Target: hydrogenase expression/formation protein HypC, from Sulfolobaceae: MEYDPYDIAHVGKIIEIQGEEARVDFNGIIRNVKISLVNAKVGDYVLVHAGYAIKVLNAEEVEEDLKNKLKSLLSD

Starting binder, a nanobody numbered sequentially along the chain shown: EVQLQASGGGLVQAGGSLRLSCAASRSISSVLLGGWYRQAPGKQRELVASILSNGSTIYPDSVKGRFAISRDNAENTVYLQMNSLKPEDTAVYYCNTIYDNLREFWGQGTQVTVSS

Every structure and every outcome below is computed by a model; none of it has been measured in a laboratory.

## Candidate 1: valine in place of Ser50

This substitution in CDR2 is far inferior to the parent sequence by the score. In the parent sequence, the binder's Ser50 hydrogen-bonds to the target's His49 and also rests against it. With valine, the model gives no reliable placement for the side chain. A likely reason is polarity: valine has no hydroxyl, so its side chain cannot make that hydrogen bond. Serine stays.

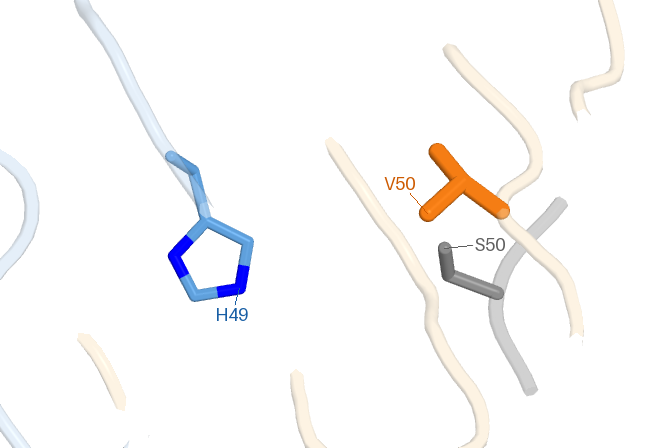
Close-up of valine in place of Ser50, with the target's His49 drawn; the old side chain is gray, the new one orange and the target's residues blue. In every panel, a dashed line is a polar contact in that particular model; the text counts only contacts that most of the models share.

## Candidate 2: tyrosine in place of Ser50

The same CDR2 position now receives a large aromatic residue, and predicted binding is much weaker. Tyrosine does carry a hydroxyl, yet the hydrogen bond to the target's His49 is not confidently reproduced, and the new side chain has no dependable position in the model. Size is the probable difficulty, since tyrosine is far bulkier than the serine it replaces. The parent sequence is unchanged.

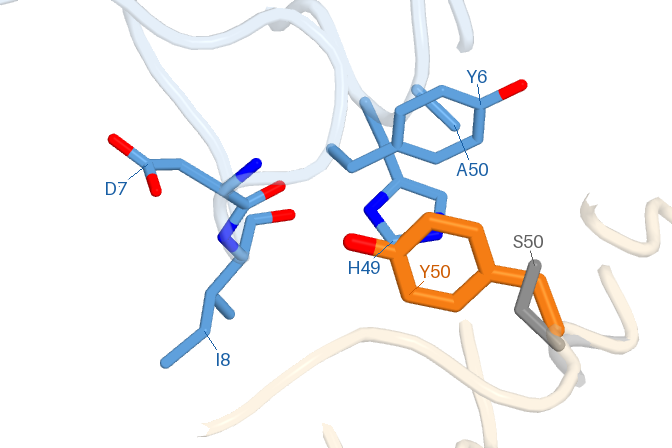
Close-up of tyrosine in place of Ser50, laid onto the earlier design's pose, with the target's Tyr6, Asp7, Ile8, His49 and Ala50 drawn.

## Candidate 3: histidine in place of Ile58

At the far end of CDR2, this substitution is predicted to be harmless: the score stays about level with the parent sequence. Ile58 lies against the target's Ala50, and histidine does the same. Ala50 is small and offers only a modest surface, which may be why two such different side chains do equally well here. With no predicted gain, isoleucine is kept.

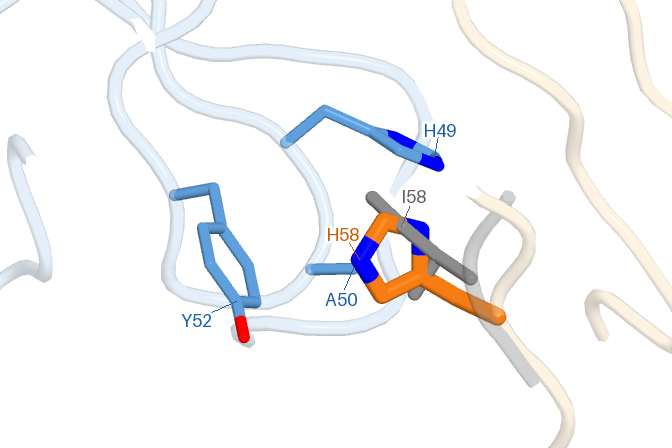
Close-up of histidine in place of Ile58, with the target's His49, Ala50 and Tyr52 drawn.

## Candidate 4: glycine in place of Leu32

The modelled interaction gets much weaker with this CDR1 substitution. Leu32 covers the target's Ile54 and the carbon chain of its Lys55. Glycine has no side chain to offer either of them, and the model no longer places the residue with confidence. The loss of all hydrophobic bulk is the simplest explanation. Leucine remains in the parent sequence.

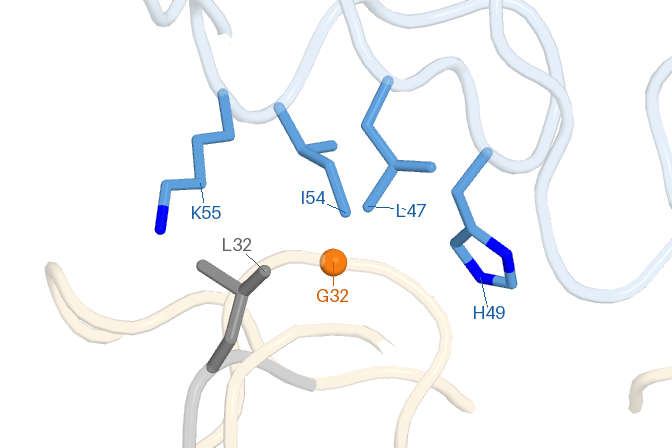
Close-up of glycine in place of Leu32, laid onto the earlier design's pose, with the target's Leu47, His49, Ile54 and Lys55 drawn.

## Candidate 5: arginine in place of Glu104

Here, in CDR3, the predicted effect is positive, and arginine is carried forward into a new parent sequence. Glu104 makes only slight contact with the target's Ile8. Arg104 forms a salt bridge with the target's Asp7, and its side chain hydrogen-bonds to the backbone of Ala9. Charge probably explains the change: a negative side chain near an acidic residue gives way to a positive one.

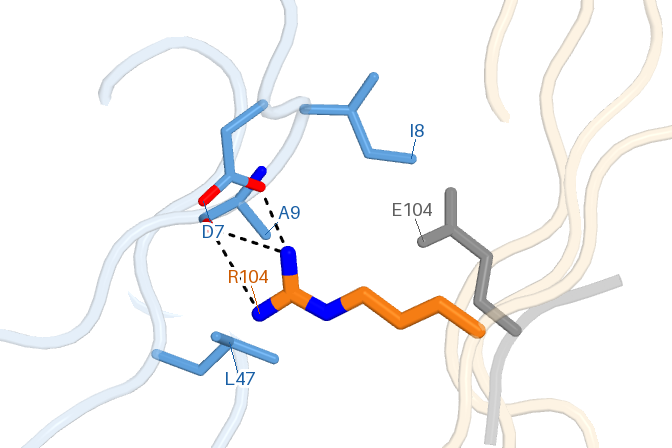
Close-up of arginine in place of Glu104, with the target's Asp7, Ile8, Ala9 and Leu47 drawn.

## Candidate 6: tyrosine in place of Asp100

By the score, this CDR3 substitution is inferior to the parent sequence. The contacts alone would not suggest it: Asp100 only grazes the target's Lys55 and Glu61, whereas Tyr100 rests more firmly on Lys55. One possibility is that aspartate's negative charge is useful near the positive Lys55, but the model does not show this directly. Aspartate is retained.

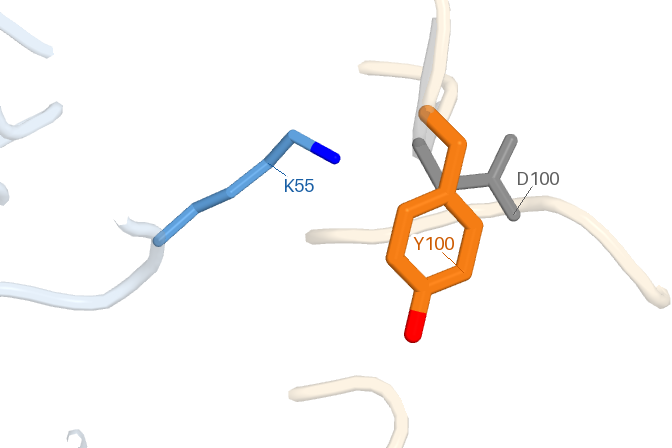
Close-up of tyrosine in place of Asp100, with the target's Lys55 drawn.

## Candidate 7: tryptophan in place of Leu33 and tryptophan in place of Leu52

Together these two substitutions, one in CDR1 and one in CDR2, are predicted to be very harmful. In the parent sequence, Leu33 sits against the target's His49 and Ile54, and Leu52 also meets Ile54. Neither tryptophan is placed reliably. Two large aromatic rings are probably too much for the space that two leucines fill, though the pair cannot show which of them does more damage. Both leucines stay.

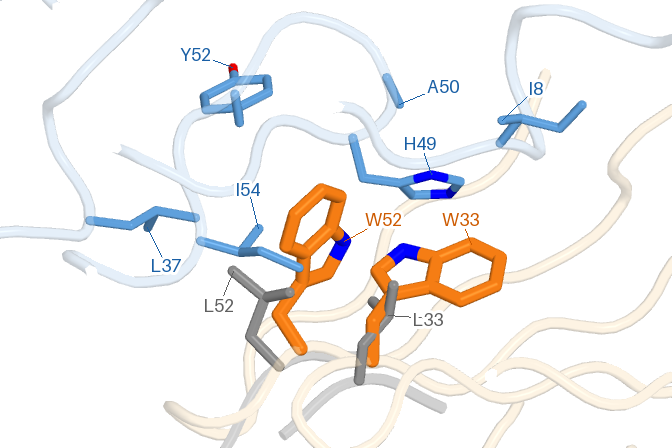
Close-up of tryptophan in place of Leu52 and of Leu33, with the target's Ile8, Leu37, His49, Ala50, Tyr52 and Ile54 drawn.

## Candidate 8: aspartate in place of Asn96

Predicted binding is much weaker after this CDR3 substitution. Asn96 lies against the target's Ile8; Asp96 has no trustworthy position. The two side chains are nearly the same size, so charge is the obvious difference, and a negative group is a poor match for hydrophobic Ile8. The parent sequence keeps asparagine.

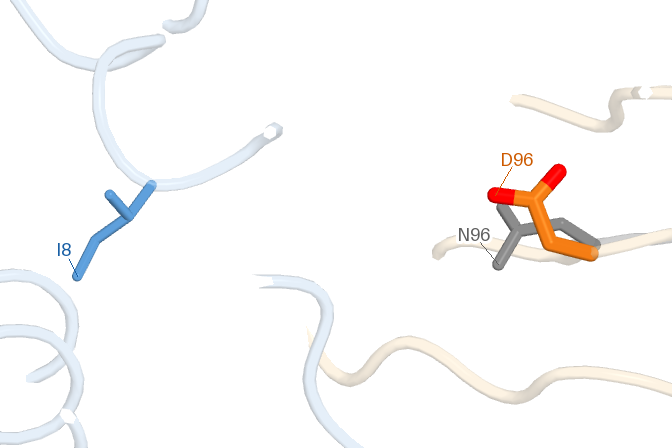
Close-up of aspartate in place of Asn96, with the target's Ile8 drawn.

## Candidate 9: tyrosine in place of Leu33

Tested alone at this CDR1 position, an aromatic residue is predicted to be harmful, though the drop is not among the largest. Leu33 touches the target's His49 and Ile54, and the model cannot say with confidence where Tyr33 goes instead. As with tryptophan at this position, extra bulk is a reasonable suspect. Leucine is kept.

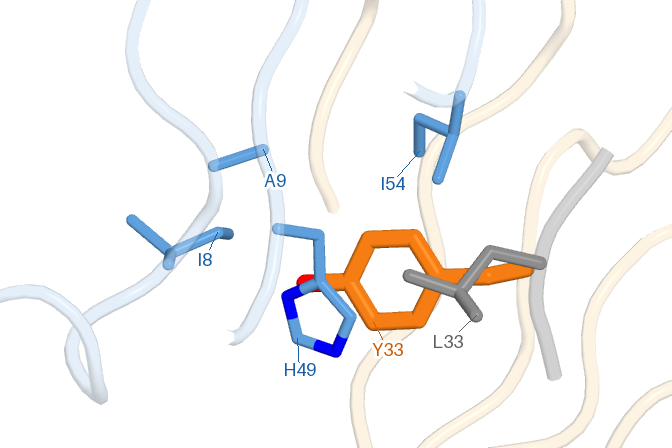
Close-up of tyrosine in place of Leu33, with the target's Ile8, Ala9, His49 and Ile54 drawn.

## Candidate 10: lysine in place of Arg104

This substitution leaves the score about where it was, so it counts as harmless. The contacts do change: Arg104 has its salt bridge with the target's Asp7 and its hydrogen bond to the backbone of Ala9, while Lys104 only brushes Ile8 and Ala9. Those losses would suggest a weaker prediction. The positive charge that both residues share may be what keeps the two level. Arginine remains in the parent sequence.

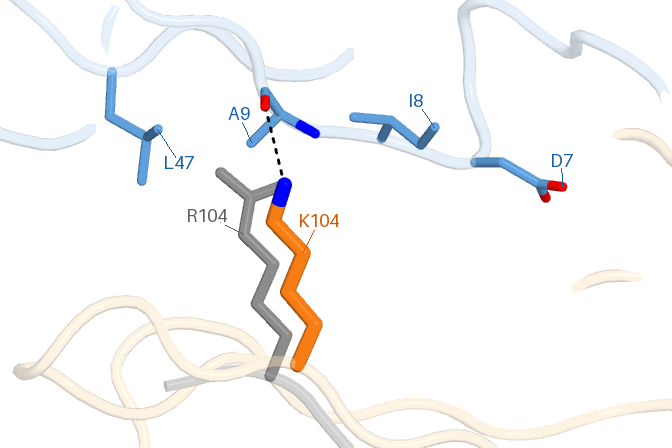
Close-up of lysine in place of Arg104, with the target's Asp7, Ile8, Ala9 and Leu47 drawn.

## Candidate 11: valine in place of Leu102

A small trim in CDR3 has a large negative predicted effect. Leu102 reaches the target's Leu57 and Glu61, on the side of the interface away from Arg104. Val102 is not placed with any confidence. Valine is just as hydrophobic in character but shorter, so reach is the likely shortfall. Leucine stays.

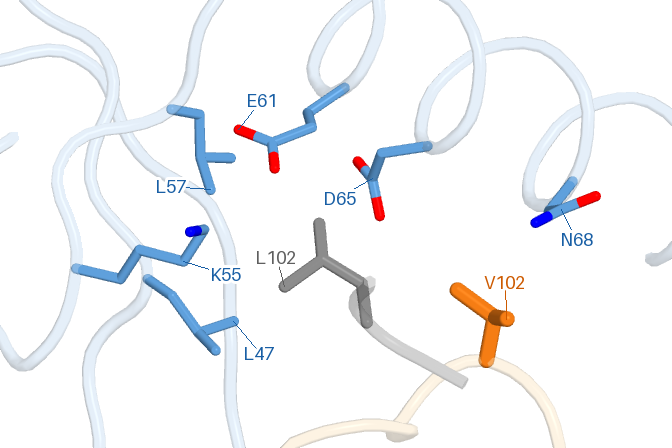
Close-up of valine in place of Leu102, laid onto the earlier design's pose, with the target's Leu47, Lys55, Leu57, Glu61, Asp65 and Asn68 drawn.

## Candidate 12: phenylalanine in place of Asn96

The modelled interaction gets stronger, and phenylalanine joins the parent sequence. Like Asn96, Phe96 lies against the target's Ile8, but it brings a hydrophobic aromatic ring, a more natural partner for isoleucine than a polar amide. The whole pose also shifts. The binder's Tyr37 and Arg45 now meet the target's Tyr3, and Arg104 meets Tyr6, while Trp106 loses its contact with Ile8. The gain may therefore come partly from the new pose.

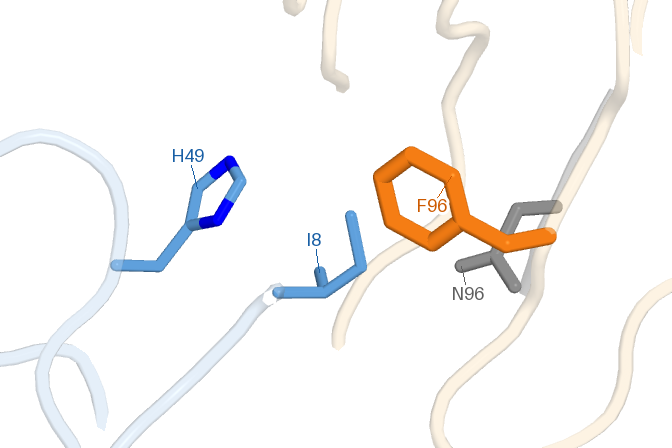
Close-up of phenylalanine in place of Asn96, with the target's Ile8 and His49 drawn.

## Candidate 13: isoleucine in place of Leu32 and valine in place of Ile98

This pair, one substitution in CDR1 and one in CDR3, is superior by the score, and both are carried forward. At position 32 the contact becomes lighter: Leu32 sits on the target's Ile54 and Lys55, whereas Ile32 just grazes Leu47 and Lys55. At position 98 it becomes firmer: Ile98 skims Ile8 and Ala9, whereas Val98 settles on Ile8. Elsewhere, Phe96 gains His49 and Trp106 gains Ile8, while Tyr37 loses Tyr3. Better hydrophobic contact around Ile8 may contribute, but the two substitutions arrive together and neither can take the credit.

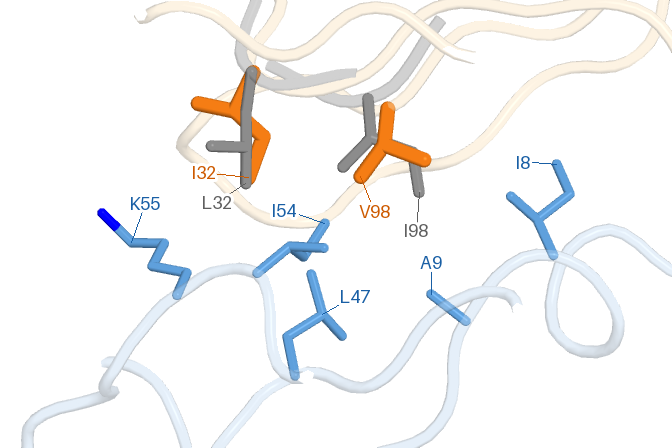
Close-up of isoleucine in place of Leu32 and valine in place of Ile98, with the target's Ile8, Ala9, Leu47, Ile54 and Lys55 drawn.

## Candidate 14: alanine in place of Leu33

Trimming this CDR1 residue makes almost no difference to predicted binding. Leu33 touches the target's His49 and Ile54; Ala33 keeps His49 only. At the same time the binder's Ile32 picks up contact with Ile54 and Lys55, and Trp106 lets go of Pro5. Ile32 may be making up for the lost hydrophobic contact. Leucine is kept, as alanine offers no predicted advantage.

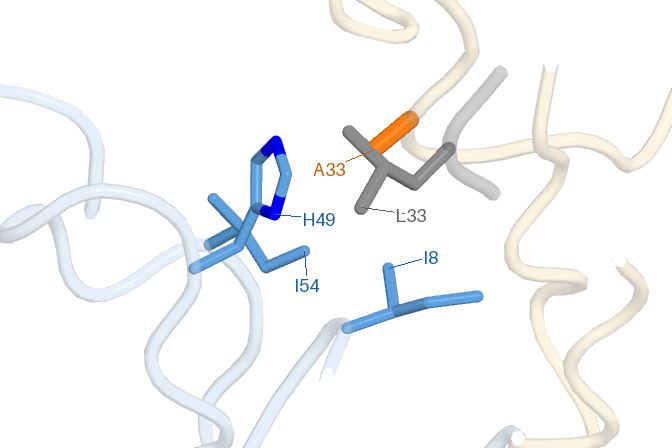
Close-up of alanine in place of Leu33, with the target's Ile8, His49 and Ile54 drawn.

## Candidate 15: methionine in place of Arg104

Predicted binding falls sharply. In the current parent sequence, Arg104 lies along the target's Pro5 and Tyr6, hydrogen-bonds to the backbone of Ala9, and pairs with Asp65 in a salt bridge. Met104 rests on Ile8 and Ala9 instead. Nearby, the binder's Arg45 trades Tyr3 for Pro5, and Trp106 gains Tyr6. Methionine is flexible and long but uncharged, so the lost positive charge is the likeliest cause. Arginine stays.

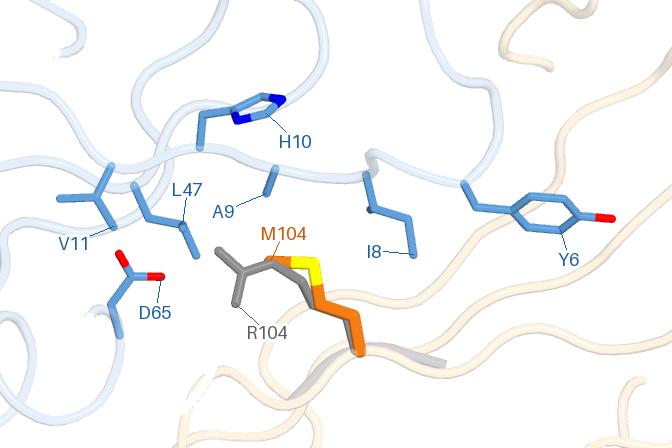
Close-up of methionine in place of Arg104, with the target's Tyr6, Ile8, Ala9, His10, Val11, Leu47 and Asp65 drawn.

## Candidate 16: threonine in place of Ser50 and arginine in place of Asn101

The combined predicted effect is strongly negative. Thr50, in CDR2, keeps the hydrogen bond to the target's His49 and even rests against it. In CDR3, Asn101 has no steady contact with the target, and Arg101 only skims Glu60, Glu64 and Asn68. Leu102 also gains Leu47. Nothing in these contacts accounts for so large a drop, and the pair does not reveal which substitution is responsible. The parent sequence is unchanged.

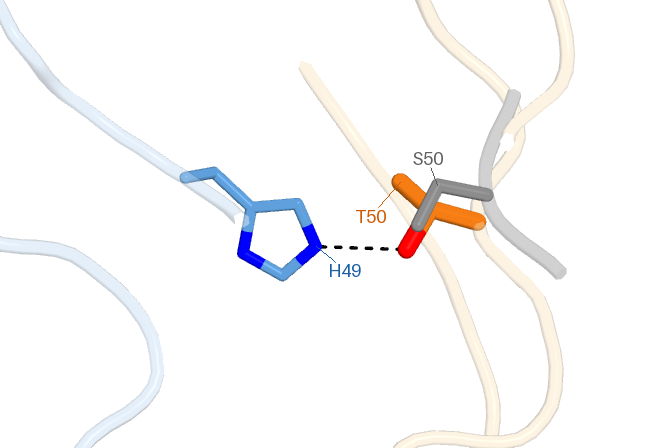
Close-up of threonine in place of Ser50, with the target's His49 drawn.

## Candidate 17: glutamate in place of Arg104

With the negative charge back at this CDR3 position, the modelled interaction gets weaker. Arg104's salt bridge with the target's Asp65 and its hydrogen bond to the backbone of Ala9 both disappear. Glu104 rests on Ile8, close to Asp7, which carries the same charge. Repulsion is a sensible inference, although charge alone does not explain why uncharged methionine is predicted to do worse still. Arginine remains.

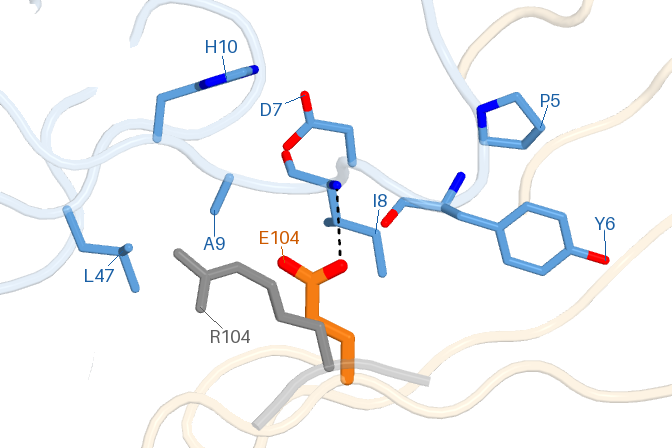
Close-up of glutamate in place of Arg104, with the target's Pro5, Tyr6, Asp7, Ile8, Ala9, His10 and Leu47 drawn.

## Candidate 18: tyrosine in place of Ser50 and threonine in place of Phe96

This pair is far inferior by the score. Ser50 hydrogen-bonds to the target's His49, and Phe96 covers Ile8 and His49; neither replacement is placed reliably. Tyrosine at position 50 is also predicted to be very harmful by itself, in an earlier parent sequence, so its bulk may account for much of the drop. What threonine adds at position 96 cannot be separated. Both original residues stay.

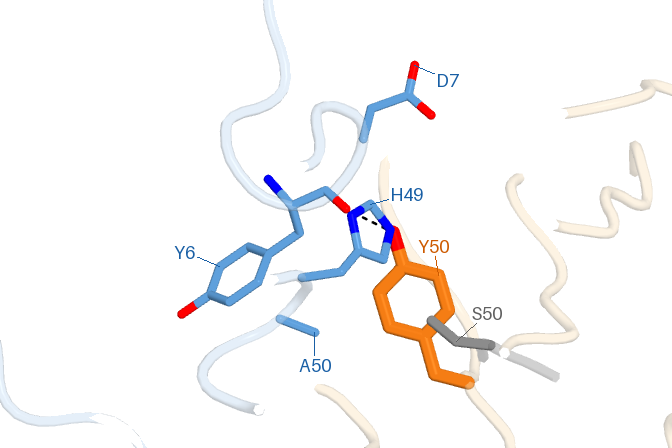
Close-up of tyrosine in place of Ser50, with the target's Tyr6, Asp7, His49 and Ala50 drawn.

## The final sequence

The best design overall is the parent sequence that emerges from candidate 13. It carries Ile32, Phe96, Val98 and Arg104, and its predicted binding is far stronger than that of the starting binder.

Final binder: EVQLQASGGGLVQAGGSLRLSCAASRSISSVILGGWYRQAPGKQRELVASILSNGSTIYPDSVKGRFAISRDNAENTVYLQMNSLKPEDTAVYYCFTVYDNLRRFWGQGTQVTVSS

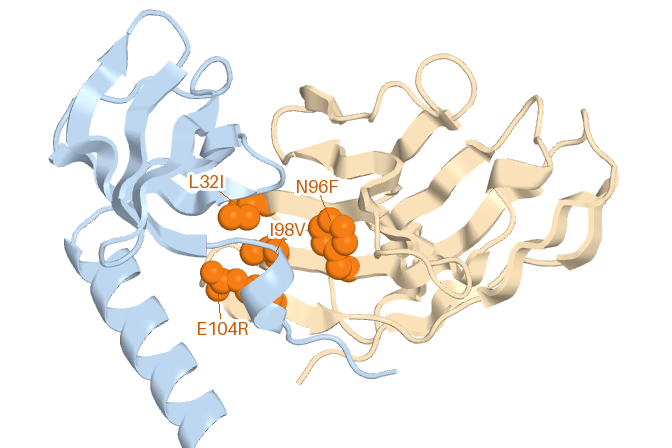
The whole final complex, with the target in pale blue, the binder in pale orange, and the side chains that differ from the start shown as orange spheres.

## What this target wants from a binder

The predictions favor a binder that combines hydrophobic cover with one well-placed positive charge. The target's Ile8 is the center of one patch. In the final model Phe96, Val98 and Trp106 all gather on it. At position 96, phenylalanine is favored over asparagine, and aspartate is strongly disfavored. Valine at position 98 is part of the best design, but its own effect is unproven because it arrives with Ile32.

Position 104 calls for a positive side chain, in keeping with the acidic Asp7 and Asp65 nearby. Arginine and lysine score about alike, while glutamate and methionine both do worse.

Position 50 sits at His49 and favors serine. Valine and tyrosine are each predicted to be very harmful there. Threonine is in doubt, since it is tried only alongside Arg101.

Around Ile54, moderate hydrophobic side chains suit the site. Position 33 accepts leucine or alanine but not tyrosine, and tryptophan there fails in company with Trp52. Position 32 needs a side chain: glycine is strongly disfavored, while isoleucine appears in the best design. Position 102 wants the full length of leucine, which in the final model reaches Lys55, Leu57, Glu61 and Asp65. Position 100 favors aspartate over tyrosine, for reasons the contacts leave open, and position 58 is tolerant.

What to avoid, then, is negative charge at positions 96 and 104, large aromatic rings at positions 33 and 50, and shortening at positions 32 and 102. Tyr37, Arg45 and Trp106 also touch the target in some of the models, but no substitution tests them, so their importance remains an open question.